# Reading the interface between a minibinder and a CDGSH-type zinc finger protein

The starting design is a 65-residue minibinder with two helices and two strands, which meets its target mainly through the second helix and second strand. The target is an iron-binding CDGSH-type zinc finger domain-containing protein from the Terrabacteria group. All structures and outcomes here come from computation, and no affinity has been measured.

Target sequence: MTGSDPQPGFPAATPARGKAYTGEGVTVYFDAPRCIHVANCVRGLPHVFRPKERPWVQAGNAPAEQIAAVVRTCPTGALHYVLEGGPAEVPDQPTTITPVTDGPLNIRGDLVIRTPDGEVREVRAALCRCGASGNKPFCDGTHAKIGWKSGGEAPRSQRGDGHPEAGQRADGARESGET

Starting binder sequence: NEELLEKFEDFLEEFEKNGYAILEFSFPGGRNIRYILDSKSPYFDWDINIFKEMLEDYLEELERQ

A model of the two together, with the target as the first chain:
């Protein structure tokens, strides 16, 4: 919790982290370091989520409940919303953990994530699996940049890397599990 | 404040040299914020736009001081 000393463009101390974009009956919060460009928001409401415009979130362009529904599809929690008068976003039950092929662990549920930097309350999060995120424990998209592969590694780690051939792993197979 | 401006200048200088740079902020309470600009990214236009919004907010905050 860091609400005692807010920074420009980076409010802290609330579950709705990031820059606020106000609409009619809704405020959308965007925590840019958590975004890995899944783009469910852009595809779901392209007249609201406009990456090349400023502001890129134009929350006045759709009814609040449509915006809330699309924000709930953001798997990383980079987007959150607050509805005027409620209700708060209801966490999924049961809590689910979905490993994305060649990507993060996507989690939906009522979460308290304890990090070296403090605790965060989440309903949706994508956690680093590749070990190389610069925003641990959260995924920051580095898995895609380095071509990280999720399959088949446990048996090979029993013997070191059982195959010395360089470049045996295919890279770039990231489209099947990230949307 | 002056430390943050130095980080900003270093970030832009690194980006100008390499087409890639990372800007990190640490806040009281331990939150660490990380922005990446990569001129080769298919998402560069999105990321630079977010960076510009952050910069505008920062400059507005300074003007209110």
């Amino acid at each position: 919790m860091t609400g005692s000393d807010p920074q420009p463009g980076f409010p802290a101390a609330t579950p709705a982290r990031g820059k606020a974009y106000t609409g009619e009956g809704v405020t959308v919060y965007f925590d840019a370091p958590r975004c890995i460009h899944v783009a469910n928001c852009v595809r779901g409401l392209p007249h609201v989520f406009r990456p090349k415009e400023r502001p890129w979130v134009q929350a006045g362009n759709a009814p609040a409940e449509q915006i809330a529904a699309v924000v709930r599809t953001c798997p990383t929690g980079a987007l959150h919303y607050v509805l005027e008068g409620g209700p708060a976003e209801v966490p999924d039950q049961p809590t689910t953990i979905t490993p994305v092929t060649d990507g993060p662990l996507n989690i939906r549920g009522d979460l308290v994530i304890r990090t070296p930097d403090g605790e965060v309350r989440e309903v949706r999060a994508a956690l680093c699996r590749c070990g190389a995120s610069g925003n641990k424990p959260f995924c920051d998209g580095t898995h895609a940049k380095i071509g990280w592969k999720s399959g088949g590694e446990a048996p090979r780690s029993q013997r070191g890397d059982g195959h010395p051939e360089a470049g045996q792993r295919a890279d770039g197979a990231r489209e099947s599990g990230e949307t | 404040n002056e430390e943050l401006l130095e980080k900003f200048e270093d970030f832009l200088e690194e980006f100008e040299k390499n087409g890639y740079a990372i800007l990190e902020f640490s806040f009281p309470g331990g939150r660490n914020i990380r922005y990446i600009l990569d001129s080769k990214s298919p998402y560069f236009d999105w990321d630079i736009n977010i960076f510009k919004e952050m910069l505008e907010d920062y400059l507005e905050e300074l003007e209110r001081q």

On the binder's second helix, Trp46 lies against the target's His37, Ala39, Cys41, Val42, Pro51 and Trp56, while Ile50 rests on the target's Phe30 and Trp56. Polar residues along this helix add hydrogen bonds and reach the target's Lys19 and Arg54. From the second strand, binder Arg31, Arg34 and Asp38 form salt bridges with target Asp31, Asp140 and Lys145, respectively.

Each candidate is made from the running best, initially this design, and compared with it.

## E53L

What happens when leucine replaces Glu53 in the binder's second helix?

The modelled interface deteriorates sharply, and the candidate cannot be placed on the target with confidence. Glu53 hydrogen-bonds to the target's Tyr21 and to the backbone of its Trp56, while lying against its Arg54 and Pro55. A leucine side chain can make neither bond, so the likely cost is leaving those polar groups without a partner. The starting design remains the running best.

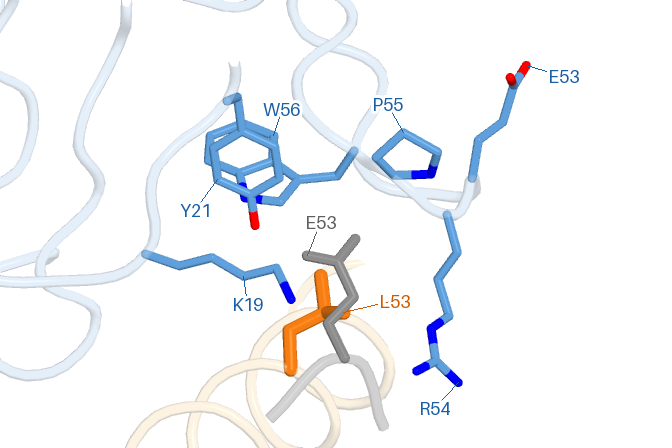
E53L is shown with the old side chain in gray, the new one in orange and target residues, including Tyr21, Arg54 and Trp56, in blue. The close-ups each come from a single predicted structure, whose polar contacts are dashed; the text counts only contacts that most of the models share.

## D45S

How does the binder fare with serine in place of Asp45, early in the second helix?

The modelled interface holds about level. Asp45 rests against the target's Lys52, whereas serine only grazes that residue and Pro51. The binder also shifts, so that its Tyr20 leaves target Lys145 and its Arg34 loses the salt bridge to target Asp140. These contacts seem dispensable in the shifted pose, but the mutation is not kept.

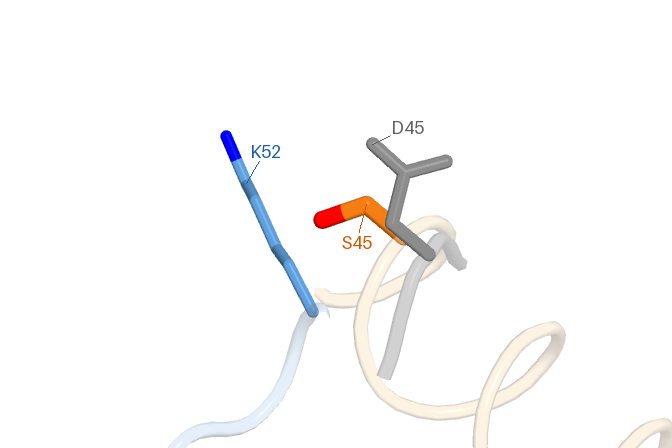
D45S is shown beside the target's Lys52.

## E53D

What follows from shortening the binder's Glu53 to aspartate?

This mutation improves the modelled interface. Aspartate preserves the hydrogen bonds to the target's Tyr21 and Trp56 backbone and stays against Pro55. It also forms a salt bridge with target Arg54 and packs against Lys19 and Tyr21. Nearby, binder Lys52 gains a backbone hydrogen bond to Arg54, although binder Tyr20 loses touch with target Lys145.

With one less methylene group, the side chain apparently holds its negative charge in a better spot among these partners. E53D enters the running best.

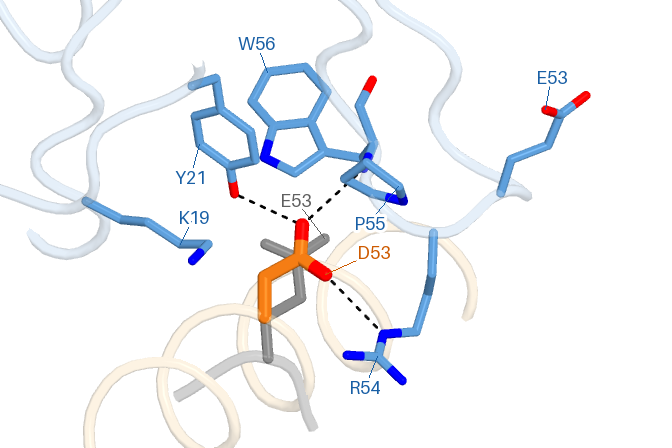
E53D is shown among the target's Lys19, Tyr21, Arg54, Pro55 and Trp56.

## M54E

What does glutamate do in place of Met54, in the binder's second helix?

The modelled interface improves. Methionine only brushes the target's Lys19, on a strand, while glutamate packs against it. An acidic side chain plausibly suits this positively charged neighbor, though no salt bridge appears. Along the binder's second strand, Arg34 comes to rest on target Pro33, while Ile33 and Tyr35 loosen from target Pro33 and Ala32. M54E is carried forward with E53D.

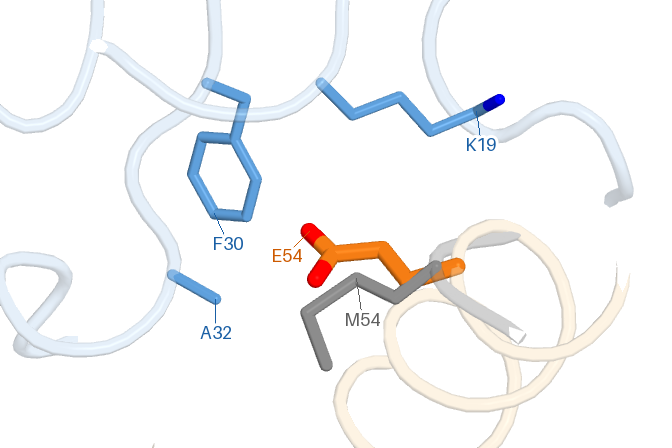
M54E is shown with the target's Lys19, Phe30 and Ala32.

## E2P + Y35F + Y58K

What is the combined effect of proline at binder position 2, phenylalanine at 35 and lysine at 58?

Together they make the modelled interface deteriorate. Positions 2 and 58, in the first and second helices, have no lasting target contact before or after. On the second strand, phenylalanine skims the target's Ala32 just as tyrosine does, and binder Asp38 even regains its salt bridge to target Lys145.

The contacts do not explain the decline. Losing an aromatic ring or a hydroxyl, or adding a rigid proline, might disturb the binder's own structure, but no single mutation can be blamed. All three are dropped.

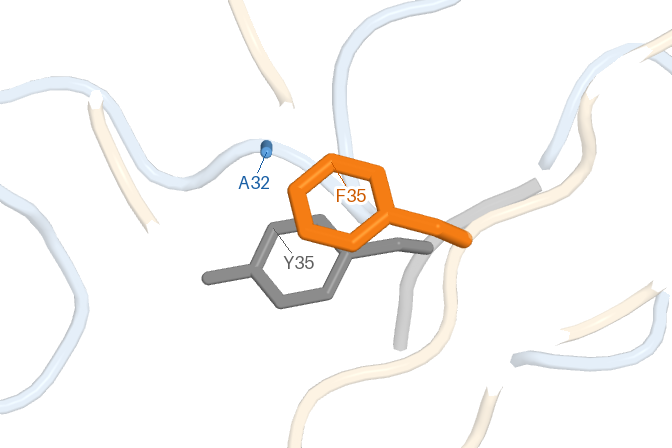
Y35F is shown next to the target's Ala32.

## D45E

Does lengthening the binder's Asp45 to glutamate make a difference?

There is little change in the modelled interface. In the running best, aspartate only grazes the target's Pro51 and Lys52, and the longer glutamate reaches far enough to lie against Lys52. Lysines on surface loops are often mobile and well solvated, which may be why touching this one counts for little. Asp45 stays.

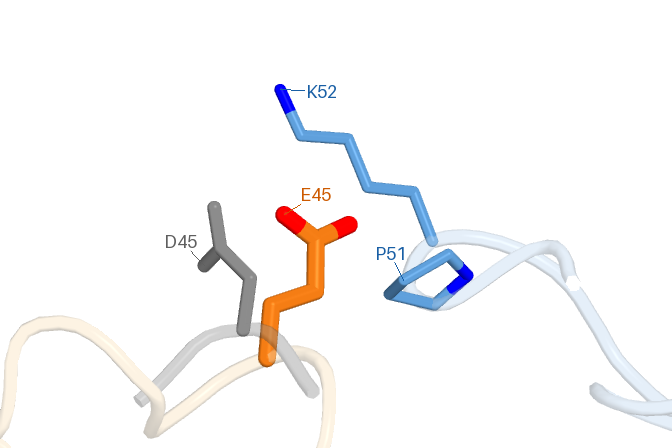
D45E is shown with the target's Pro51 and Lys52.

## I33A

What comes of trimming Ile33, on the binder's second strand, to alanine?

Here the modelled interface deteriorates. Ile33 has no persistent target contact at this stage, while alanine lightly touches the target's Pro33 and binder Tyr35 settles onto target Ala32. Lost contacts therefore cannot be the cause. Side chains that branch close to the backbone favor strands, so alanine may give less support to the strand carrying binder Arg31 and Arg34. Isoleucine is retained.

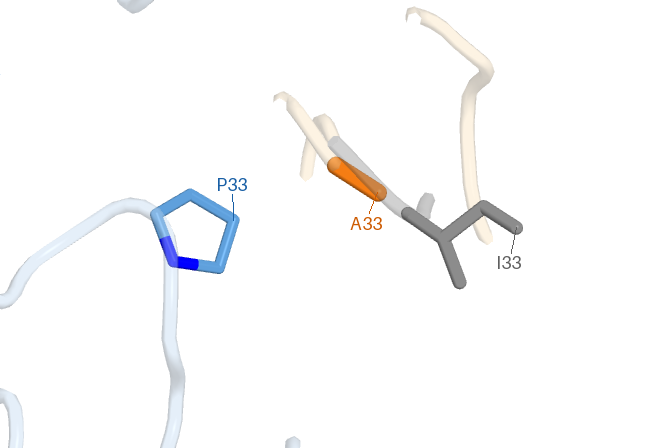
I33A is shown near the target's Pro33.

## F27L + I48L + K52L

How does the binder respond to leucines at position 27 in its first strand and positions 48 and 52 in its second helix?

The three together improve the modelled interface. Positions 27 and 48 make no steady contact with the target in either form. Leu52, like the lysine before it, lies against the target's Arg54 and keeps the backbone hydrogen bond to it.

The contacts are thus much the same, and the reason has to be inferred. Removing a positive charge beside an arginine could relieve repulsion, and leucine favors helices more than isoleucine does. No mutation is tested alone, so the credit belongs to the set, and all three join the running best.

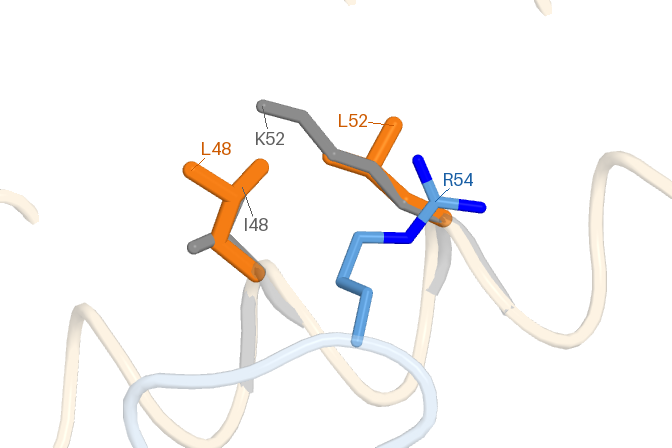
K52L and I48L are shown with the target's Arg54.

## E63K

What happens when E63K reverses a charge near the end of the binder's second helix?

The modelled interface is essentially unchanged. Neither glutamate nor lysine stays in contact with the target, and both suit an exposed helix, so the sign of the charge seems to matter little here. The running best keeps Glu63.

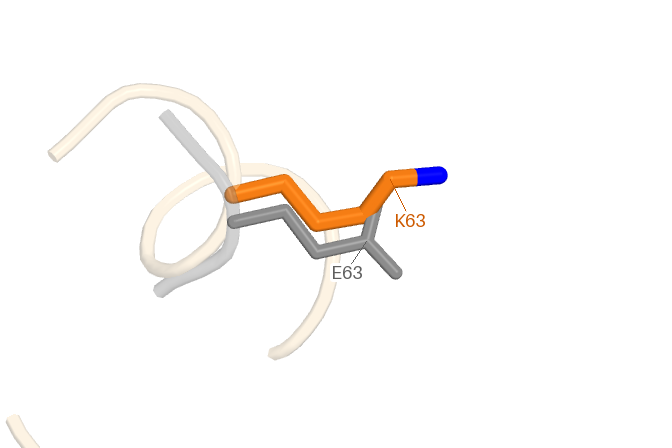
E63K is shown with no target residue close enough to be drawn.

## L23V

What is the effect of exchanging Leu23, in the binder's first strand, for valine?

A large deterioration of the modelled interface follows. Neither residue has a steady contact with the target, so the explanation probably lies within the binder. Valine is shorter and branches earlier, and it may fail to fill a space that helps hold the binding elements in place. The mutation is discarded.

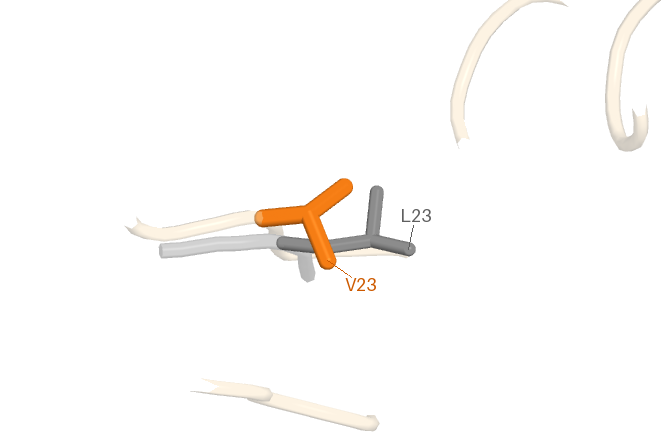
L23V is shown with no target residue within drawing range.

## F8E

How does glutamate fare in place of Phe8, in the binder's first helix?

The modelled interface deteriorates severely. Position 8 makes no lasting target contact with either side chain, yet binder Arg34 loses its salt bridge to target Asp140. That bridge also disappears with D45S at little cost, so its loss is unlikely to be the whole story. More probably, phenylalanine belongs to the binder's hydrophobic core, where a charge would disrupt packing. Phe8 is retained.

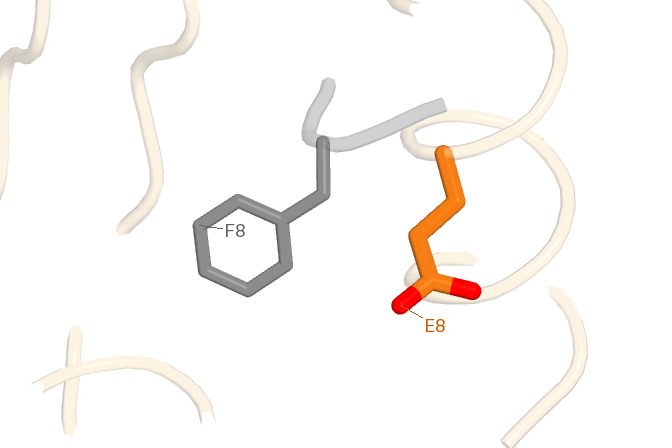
F8E is shown without any target residue nearby.

## F44Y

What does F44Y, which adds a hydroxyl at the start of the binder's second helix, change?

It leaves the modelled interface about where it is. Neither ring engages the target steadily. Tyrosine presumably preserves whatever internal packing phenylalanine provides, without finding a target partner for its hydroxyl. Phe44 remains.

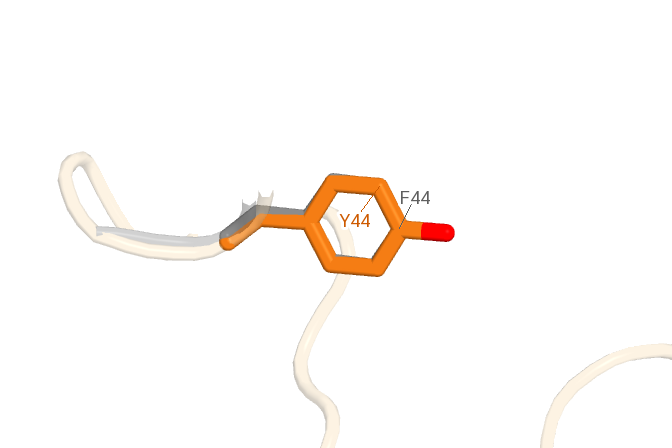
F44Y is shown with no target residue near enough to appear.

## N1S

Does it matter whether the binder begins with serine or with Asn1?

The modelled interface hardly moves. Both residues are small and polar, as suits a free chain end, and neither holds a contact with the target. The mutation is not carried forward.

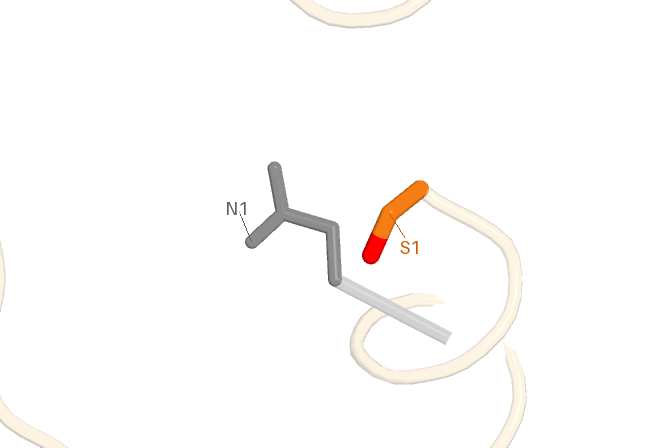
N1S is shown with no target residue in range.

## D45E

How does D45E perform in a binder that now carries Leu27, Leu48 and Leu52?

Once more the modelled interface stays level. Glutamate again turns a glancing approach to the target's Pro51 and Lys52 into packing against Lys52. Together with the serine result, this suggests that position 45 accepts several polar side chains and gains little from that lysine. The running best is unchanged.

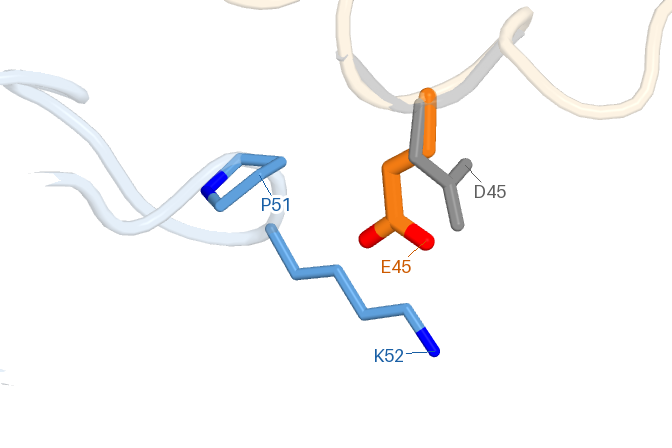
D45E is shown beside the target's Pro51 and Lys52.

## Y35W + D45W + D53Y

What results from tryptophans at binder positions 35 and 45, together with tyrosine at 53?

The modelled interface deteriorates drastically, and no reliable binding arrangement emerges. Tyr35 and Asp45 touch the target only lightly, but Asp53 supplies the salt bridge to target Arg54 and the hydrogen bonds to target Tyr21 and the Trp56 backbone.

Losing that compact acid is a plausible cause, consistent with the E53L result. The bulky tryptophans could also crowd the interface, however, and their effects cannot be separated from that of tyrosine. None of the three is kept.

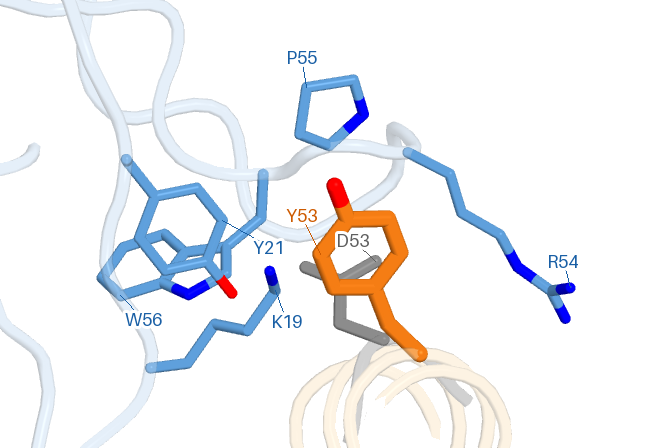
D53Y is shown with the target's Lys19, Tyr21, Arg54, Pro55 and Trp56.

## I33V

What happens when valine replaces Ile33 on the binder's second strand?

No appreciable change appears in the modelled interface. Isoleucine now brushes the target's Pro33, and valine does the same. Valine keeps the branching that alanine lacks, which fits the idea that this position mainly supports the strand. Ile33 stays.

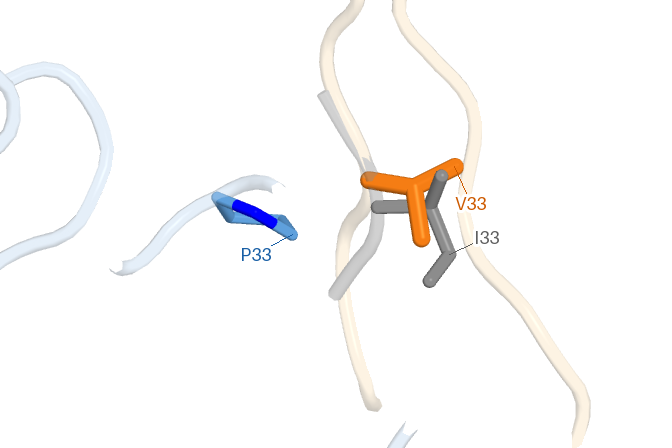
I33V is shown next to the target's Pro33.

## The overall best design

The best design carries F27L + I48L + K52L + E53D + M54E. Its modelled interface is greatly improved over the start and is predicted with confidence.

Final binder sequence: NEELLEKFEDFLEEFEKNGYAILEFSLPGGRNIRYILDSKSPYFDWDLNIFLDELEDYLEELERQ

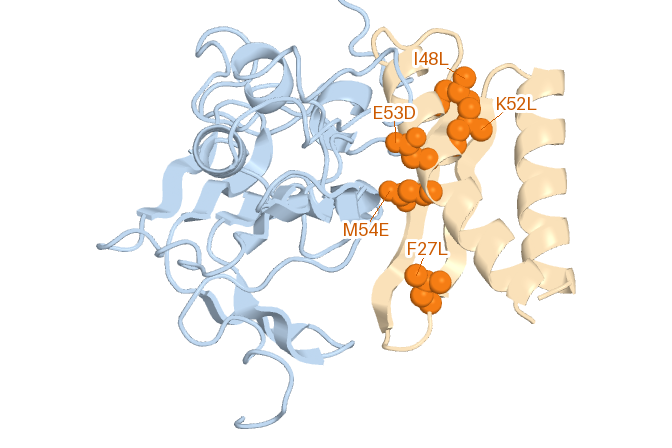
The whole final complex is shown with the target in pale blue, the binder in pale orange and the side chains that differ from the start as orange spheres.

## What this target wants from a binder

The predictions favor a helix that combines hydrophobic packing with well-placed acids. Binder Trp46 and Ile50 cover the patch around the target's Phe30, His37, Val42 and Trp56. Binder Asp47 hydrogen-bonds to target His37, and Asn49 to the backbone of target Pro51 and Glu53. From the second strand, Arg31 and Arg34 pair with target Asp31 and Asp140, and Asn32 hydrogen-bonds to target Asp117. These binder residues are never mutated, so their importance is inferred from contacts alone.

The clearest preference is for a short acid at binder position 53, facing the target's Tyr21, Arg54 and Trp56 backbone. Glutamate is favored over methionine at 54, and joins Glu56 and Asp57 in presenting negative charge to target Lys19 and Arg54. Leucines at 27, 48 and 52 are favored as a group, while positions 1, 44, 45 and 63 tolerate the individual substitutions tried.

The predictions argue against leucine at 53, and against the combination of large aromatic replacements at 35, 45 and 53. They also favor preserving the binder's apparent supports: Phe8, Leu23 and a branched side chain at 33, which matter despite having little or no contact with the target.